Designing a nanobody against the flagellar protein FliT

The starting design is a nanobody that lies against a largely helical face of FliT, a flagellar protein from Betaproteobacteria. Every structure and binding outcome described here is computed rather than measured.

Target sequence: MAASDFEAYSALSVCVTKMLSAAQAQDWDNMLLQAQLFAELSANLPMIQWGALTGLEQQQLAELLQKCNQDVEELEQKAVTQRGELATLLQNMHNTGKLQRAYDV

Starting nanobody: DVQLVESGGGLVQAGGSLRLSCAASGFRGSNDYIYWGRQAPGKGREWVSGIIDDGRPLAYASSVKGRFTISRDNAKNTLYLQMNNLKPEDTALYYCAKPGGYVFFRLYWGQGTQVTVSS

Modelled complex:
């Protein structure tokens, strides 16, 4: 099992969960604090080596990514309705990897 | 633009078969993992099976093992799901999804194709 990969992605998922909880409580200061931590953790996020994962590891990681994506989508929806500047911050979280790697070009 | 377009869903009687397709377009980077998921009415999204770019299926959810087969045609950039011996509990919106590079919460997925299995 790639425990360090799971740990890194799990830590990001915890940040997103805390951001969502803060947003639901309208605690925007704490939400932004967690967004700062998310940005710091994501800067060193390892690339997933899917071919090295067992079937159980693959399933667990795919489900983690799916949950995290759902939570970020919910955060974006709440930010659009409450604060436009928060929506911009969340959009930048989505785009960080794209800008750094240029995978689509 | 990244796009995933699913097709092949429909209404089928229990015990029947369907073959789903997922046409991928708009991305040229690493295409090392893509998977089928499904979402039944009133339930969360469930991972079904994933496959890497060498065509090797990595795993199946226990609920579909032995009945479903994932495959891909890299020349056509298309993912398939052959579903045999369908059961009413397989009724769901089926979608394909691709994790986006290094940013794990960036998933590309399509609108899905509805599969409805009647008893």
């Amino acid at each position: 099992m790639a425990a360090s990969d799971f740990e890194a992605y799990s830590a990001l998922s915890v940040c997103v969960t805390k951001m969502l909880s803060a947003a639901q409580a309208q605690d925007w200061d704490n939400m932004l604090l967690q967004a700062q931590l998310f940005a710091e953790l994501s800067a060193n996020l390892p690339m997933i080596q899917w071919g090295a994962l067992t079937g159980l590891e693959q399933q667990q990681l795919a489900e983690l990514l799916q949950k995290c994506n759902q939570d970020v989508e919910e955060l974006e929806q709440k930010a659009v309705t409450q604060r436009g500047e928060l929506a911009t911050l969340l959009q930048n979280m989505h785009n960080t990897g794209k800008l750094q790697r240029a995978y689509d070009v | 633009d990244v796009q995933l377009v699913e097709s092949g869903g429909g209404l089928v009687q229990a015990g029947g078969s369907l073959r789903l397709s997922c046409a991928a377009s708009g991305f040229r980077g690493s295409n090392d993992y893509i998977y089928w998921g499904r979402q039944a009415p009133g339930k969360g999204r469930e991972w079904v099976s994933g496959i890497i770019d060498d065509g090797r299926p990595l795993a199946y959810a226990s609920s579909v093992k032995g009945r479903f087969t994932i495959s891909r045609d890299n020349a056509k950039n298309t993912l398939y799901l052959q579903m045999n011996n369908l059961k009413p509990e397989d009724t769901a919106l089926y979608y394909c999804a691709k994790p986006g590079g290094y940013v794990f919460f960036r998933l590309y997925w399509g609108q899905g194709t509805q599969v409805t299995v009647s008893s």

Numbering runs sequentially along each chain and follows no antibody scheme. In the binder's CDR1 loop, Tyr33 rests on target Trp50 and Gln58. In CDR3, Phe104 and Phe105 cover a hydrophobic patch that includes target Tyr9, Leu12 and Phe38. The framework also takes part: Trp47 lies on target Gln59 and Ala62, while Arg45 and Tyr95 meet target Gln66. Each variant is made from, and compared with, the best design so far, called the parent.

1. The edit is Tyr33 to Leu, replacing the CDR1 ring that rests on target Trp50 and hydrogen bonds to Gln58. Per the model, binding moves downward relative to the parent. No reliable pose emerges, which suggests that a smaller aliphatic side chain cannot stand in for tyrosine here.

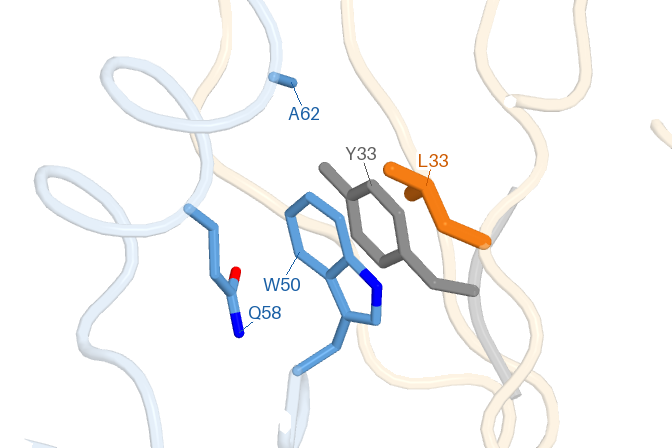
Binder Tyr33 to Leu, with the old side chain gray, the new one orange, and target Trp50, Gln58 and Ala62 blue. Throughout, dashed lines are the polar contacts of just the one model drawn; the description keeps to bonds found in a majority of the models.

2. Ile52 to Leu changes a CDR2 residue that grazes target Trp50 and Gly51, and Leu107 to Lys changes a CDR3 residue lying on target Gln66 and Asn69. The pair leaves the predicted hold looser than the parent's. The binder cannot be placed with confidence. Burying a lysine charge may be costly, but either edit could be responsible.

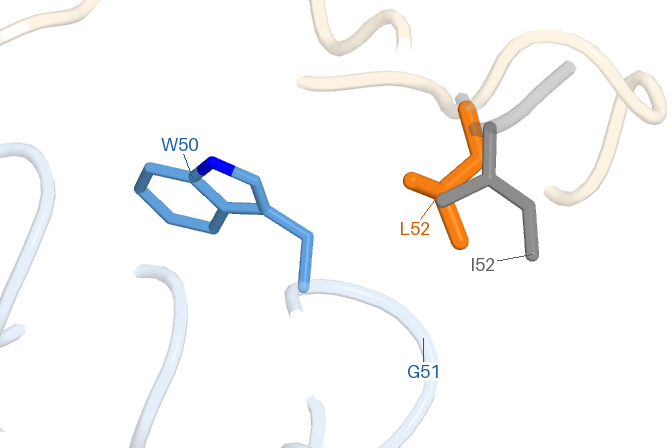
Ile52 to Leu beside target Trp50 and Gly51.

3. Val103 to Arg alters a CDR3 residue in faint contact with target Met93 and Lys98. This variant is predicted to bind more tightly and becomes the parent. Arg103 only brushes target Ser42, but the pose shifts: binder Leu107 gains a backbone hydrogen bond to target Asn69, and binder Leu58 meets target Gly51. The benefit may therefore be indirect.

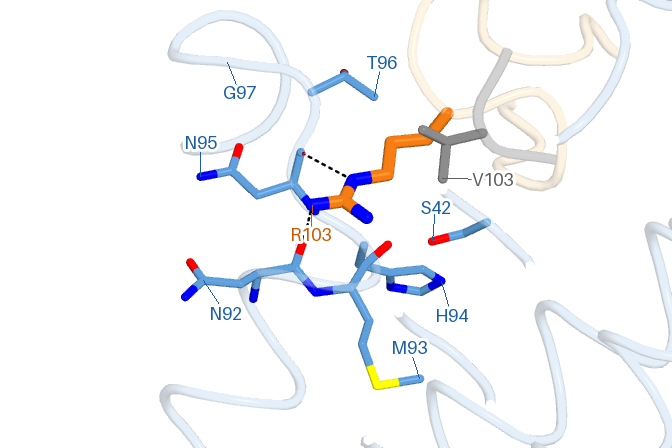
Val103 to Arg with target Ser42 and the stretch from Asn92 to Gly97.

4. Ile52 to Phe and Ala59 to His enlarge two CDR2 residues, the first skimming target Trp50 and Gly51, the second Gly55 and Gln58. Modelled binding moves sharply downward, and no dependable pose remains. There may be too little room for one or both rings.

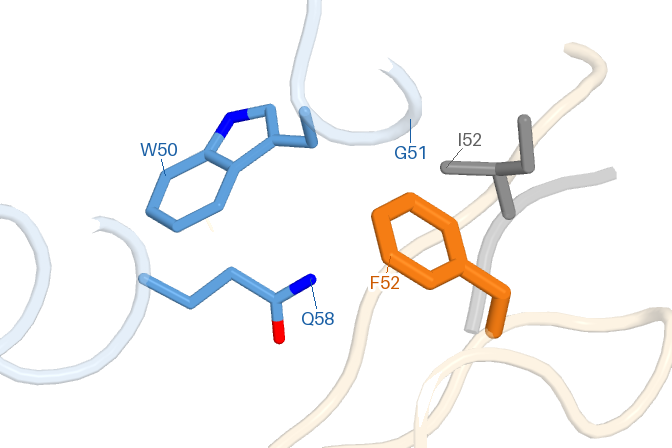
Ile52 to Phe near target Trp50, Gly51 and Gln58.

5. Pro57 to Asn changes a CDR2 residue with no steady partner, while Arg106 to Asp reverses the charge of a CDR3 residue resting on target His94. The edits leave the computed hold tighter, and both join Arg103 in the new parent. Asn57 finds no lasting contact and Asp106 only grazes target Asn69. Elsewhere, binder Trp47 gains a backbone hydrogen bond to target Glu63, and binder Ile52 settles on target Trp50. The loops may seat better, though neither edit can be credited alone.

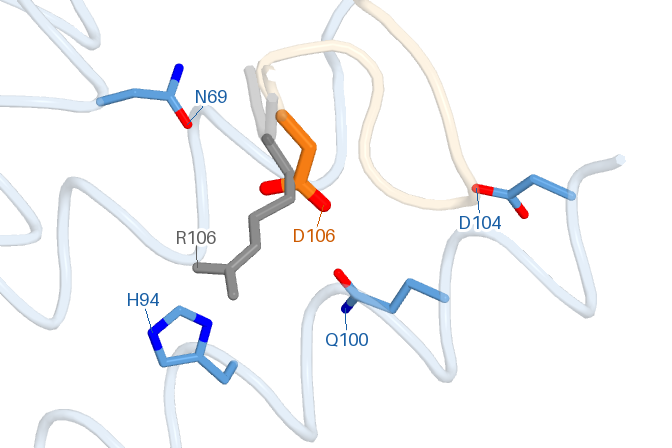
Arg106 to Asp with target Asn69, His94, Gln100 and Asp104.

6. Asp32 to Tyr puts a ring at a CDR1 position with no regular target contact. The variant is predicted to bind far more loosely. Tyr32 finds no partner either, but the pose shifts and binder Arg103 leaves target His94. A residue outside the interface can still matter, perhaps by shaping its loop.

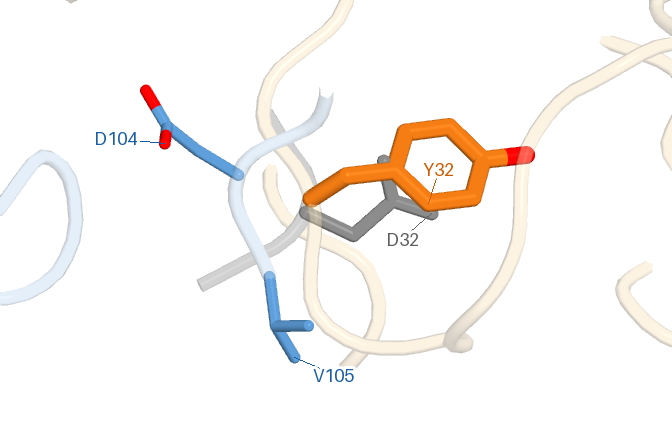
Asp32 to Tyr with target Asp104 and Val105.

7. Phe105 to Trp enlarges the CDR3 ring that, in this parent, covers target Tyr9, Leu12, Phe38, Ser42 and Leu45. Per the model, binding moves neither clearly up nor down, so Phe stays. Trp105 keeps the backbone hydrogen bond to target Asn69 and the contact with Phe38, but otherwise turns toward residues such as Cys68, Val72 and Met93. The new packing seems to offset what is lost.

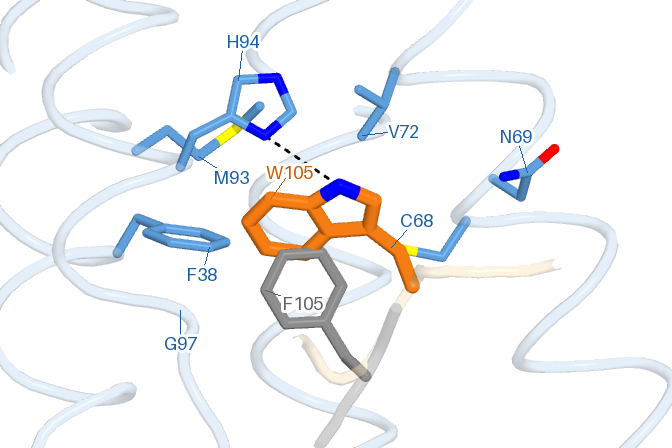
Phe105 to Trp among target Phe38, Cys68, Asn69, Val72 and Met93.

8. Arg103 to Asn shortens a residue that now hydrogen bonds to target His94 and lies against Gly97. The edit leaves the predicted hold looser. Asn103 bonds to the backbone of target His94 but lacks the arginine's packing, so length or positive charge may be useful here.

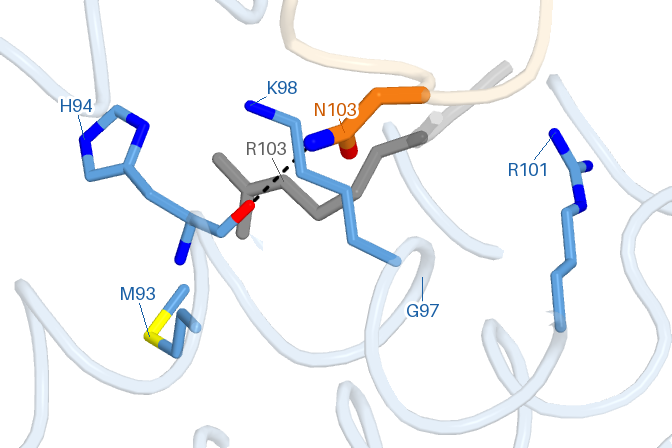
Arg103 to Asn near target His94, Gly97 and Lys98.

9. Leu107 to Trp adds bulk where CDR3 fits against target Leu65, Gln66 and Asn69. This variant is expected to bind far more loosely. It has no trustworthy pose, plausibly because an indole cannot fit so close to the helix.

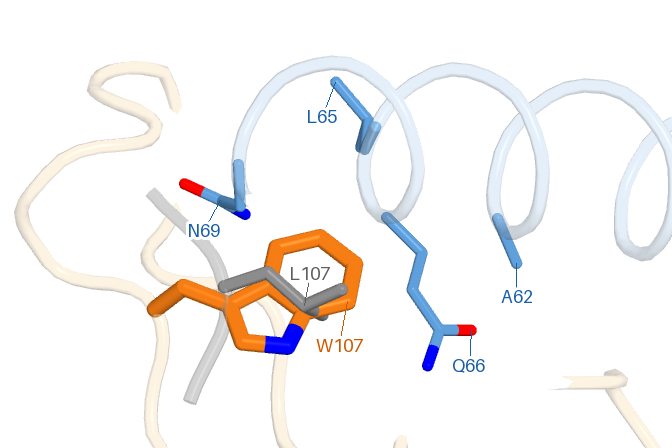
Leu107 to Trp beside target Ala62, Leu65, Gln66 and Asn69.

10. Tyr102 to Thr removes a CDR3 ring that only skims target Lys98 and Arg101. Computed binding stays about level, and the parent is kept. Thr102 has no steady contact, and binder Arg103 loses its bond to target His94. Neither the ring nor that bond appears essential.

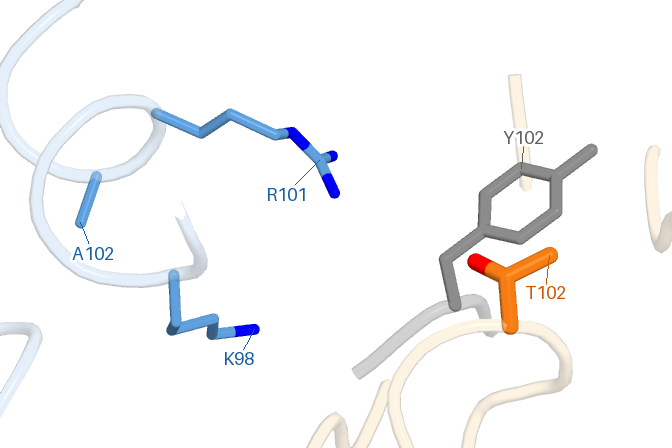
Tyr102 to Thr with target Lys98, Arg101 and Ala102.

11. Tyr35 to Val shrinks a CDR1 residue resting on target Ala62, and Phe105 to Gly takes the ring off the patch around target Leu12 and Phe38. Together they leave the modelled hold much looser, with no convincing pose. Lost aromatic packing is a likely cause, but the share of each edit is unknown.

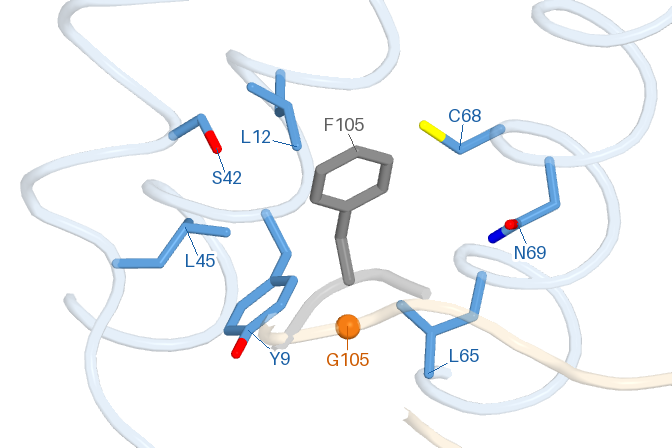
Phe105 to Gly, laid onto the parent's pose, with target Tyr9, Leu12, Ser42, Leu45 and Asn69.

12. Tyr33 to Phe removes only the hydroxyl from the residue that meets target Trp50 and hydrogen bonds to Gln58. The variant is predicted to bind far more loosely, and its placement is uncertain. Since both Leu and Phe fall short, the hydroxyl and its hydrogen bond probably matter, and a ring alone is not enough.

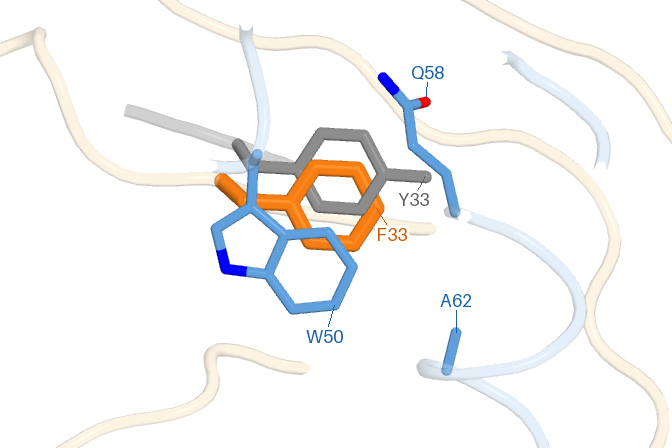
Tyr33 to Phe beside target Trp50, Gln58 and Ala62.

13. Asp106 to Ile makes a residue that lightly touches target Asn69 hydrophobic. Per the model, binding moves steeply downward. Ile106 has no stable partner, binder Trp47 loses target Gly55 and Gln58, and binder Tyr95 loses its packing on target Gln66. The aspartate may support the interface indirectly, through the shape of CDR3.

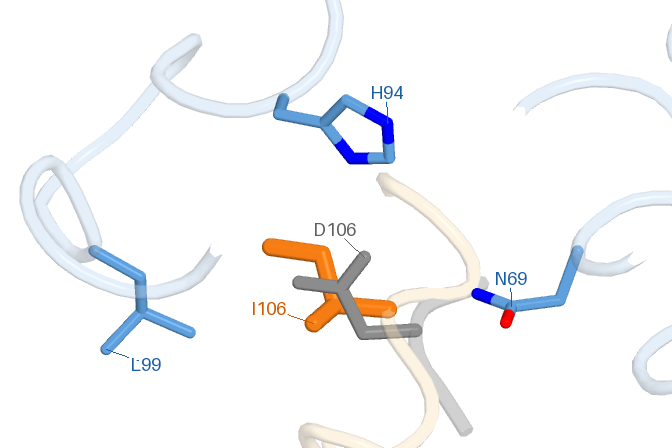
Asp106 to Ile with target Asn69, His94 and Leu99.

14. Ile52 to Asn and, in CDR3, Pro99 to Ile replace two residues that lie on target Trp50, with Ile52 also covering target Gly51. The edits leave the predicted hold far looser. Ile99 gains a backbone hydrogen bond to target Trp50 and reaches Ala62 and Leu65, but Asn52 makes only glancing contact. The pose shifts and binder Tyr33 loses its bond to target Gln58, which may outweigh the gains.

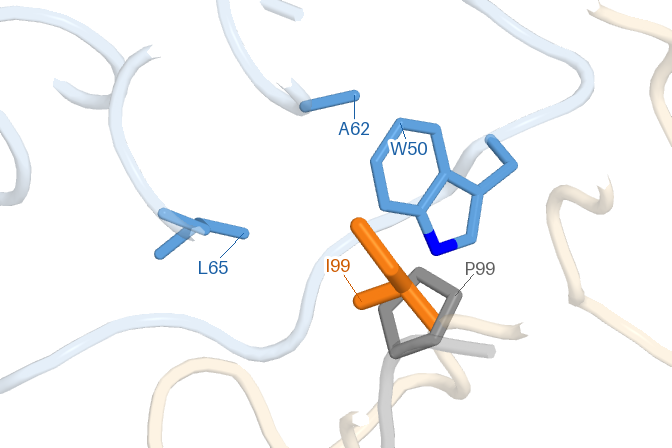
Pro99 to Ile against target Trp50, Ala62 and Leu65.

15. Arg103 to His puts a short ring in place of the long cation that meets target His94 and Gly97. This variant is computed to bind much more loosely. His103 holds no steady contact, the pose shifts, and binder Trp47 loses its backbone bond to target Glu63. Arginine thus outdoes Val, Asn and His, possibly through its effect on the overall seating.

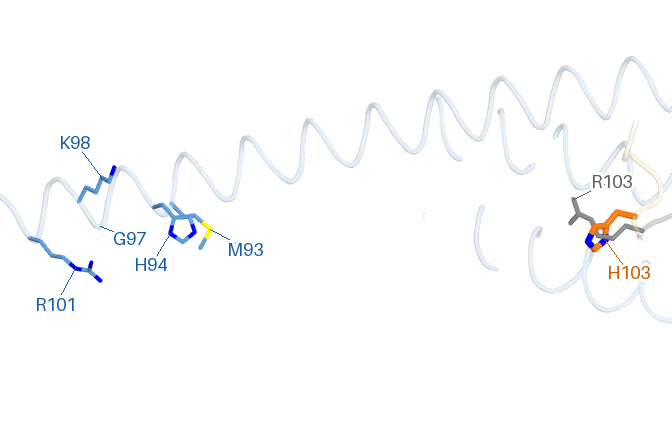
Arg103 to His near target Met93, His94 and Gly97.

16. Phe105 to Tyr adds a hydroxyl to the ring on the patch around target Leu12, Phe38 and Leu45. Predicted binding moves downward. Tyr105 keeps the backbone bond to target Asn69 but now lies on Phe38, Cys68 and Val72, while binder Phe104 leaves target Pro46 and Met47. Since the larger Trp is tolerated, the hydroxyl is a likelier problem than size.

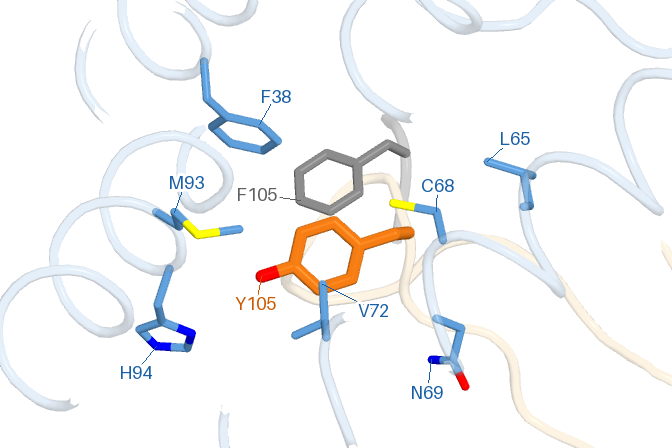
Phe105 to Tyr among target Phe38, Cys68, Asn69 and Val72.

17. Tyr33 to Asn removes the ring on target Trp50 and Gln58, and Phe105 to Leu removes the ring on the hydrophobic patch. The pair leaves the expected hold much looser, and no credible pose is found. The other edits at position 33 suggest that losing tyrosine could suffice, so this says little about Leu105.

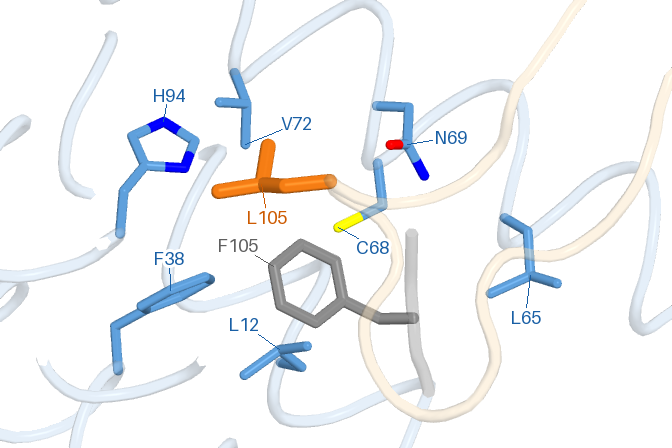
Phe105 to Leu, laid onto the parent's pose, with target Leu12, Phe38, Cys68 and Asn69.

18. Asp106 to Ser removes the charge from the residue grazing target Asn69 but keeps it small and polar. The variant is predicted to bind more loosely. Ser106 has no lasting contact, the pose shifts, and binder Arg103 leaves target His94. Serine costs less than isoleucine, hinting that both polarity and charge count, though direct contacts do not show why.

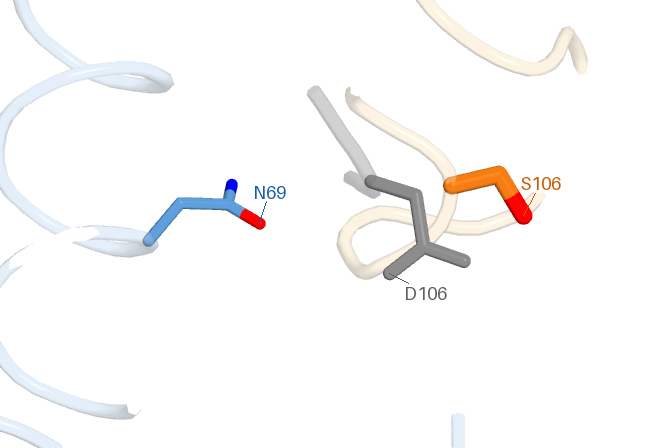
Asp106 to Ser beside target Asn69.

19. Phe104 to Pro replaces a CDR3 ring that lies across target Tyr9, Leu45, Pro46 and Met47. Per the model, binding moves upward, and the edit is kept. Pro104 touches only target Met47, and binder Arg103 lets go of target His94, so the contacts do not explain the gain. Proline may stiffen the loop in a shape that presents neighbouring Phe105 well.

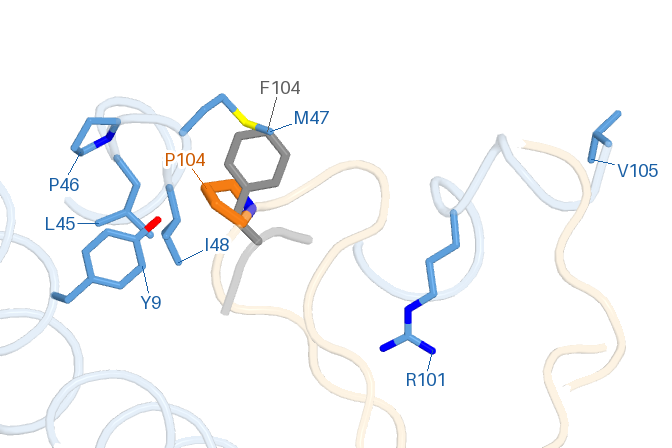
Phe104 to Pro with target Tyr9, Leu45, Pro46 and Met47.

The best design overall is variant 19, which carries Pro57 to Asn, Val103 to Arg, Phe104 to Pro and Arg106 to Asp. It is predicted to bind far better than the start, with moderate confidence in the modelled interface. In this complex, binder Asn57 hydrogen bonds to the backbone of target Trp50, Gly51 and Leu53, contacts it lacks when first introduced.

Final nanobody: DVQLVESGGGLVQAGGSLRLSCAASGFRGSNDYIYWGRQAPGKGREWVSGIIDDGRNLAYASSVKGRFTISRDNAKNTLYLQMNNLKPEDTALYYCAKPGGYRPFDLYWGQGTQVTVSS

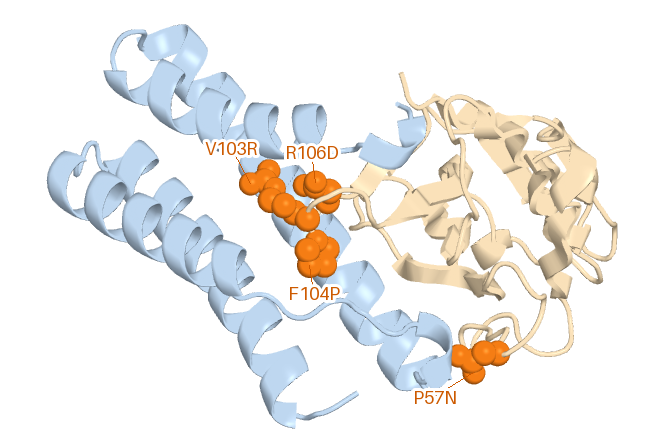
The whole final complex, with the target pale blue, the binder pale orange, and side chains that differ from the start as orange spheres.

The predictions favor a binder that covers three areas of FliT. Around target Trp50 and Gln58, they favor tyrosine with its hydroxyl at binder position 33, accompanied by Ile52, Pro99 and a polar Asn57, although none of those three is tested alone. On the patch around target Leu12 and Phe38, they favor a hydrophobic aromatic, Phe or Trp, at binder position 105. Along the target helix from Gln58 to Glu73, they favor a modest aliphatic side chain such as Leu at binder position 107, with binder Tyr35, Arg45, Trp47, Tyr95 and Trp109 supplying further contact.

Binder residues with little direct contact also count: the predictions prefer Asp32, Arg103, Pro104 and Asp106, while position 102 accepts Thr as readily as Tyr. They argue against removing the hydroxyl at 33, adding one at 105, placing a large ring at 32 or 107, shortening Arg103, or neutralizing Asp106.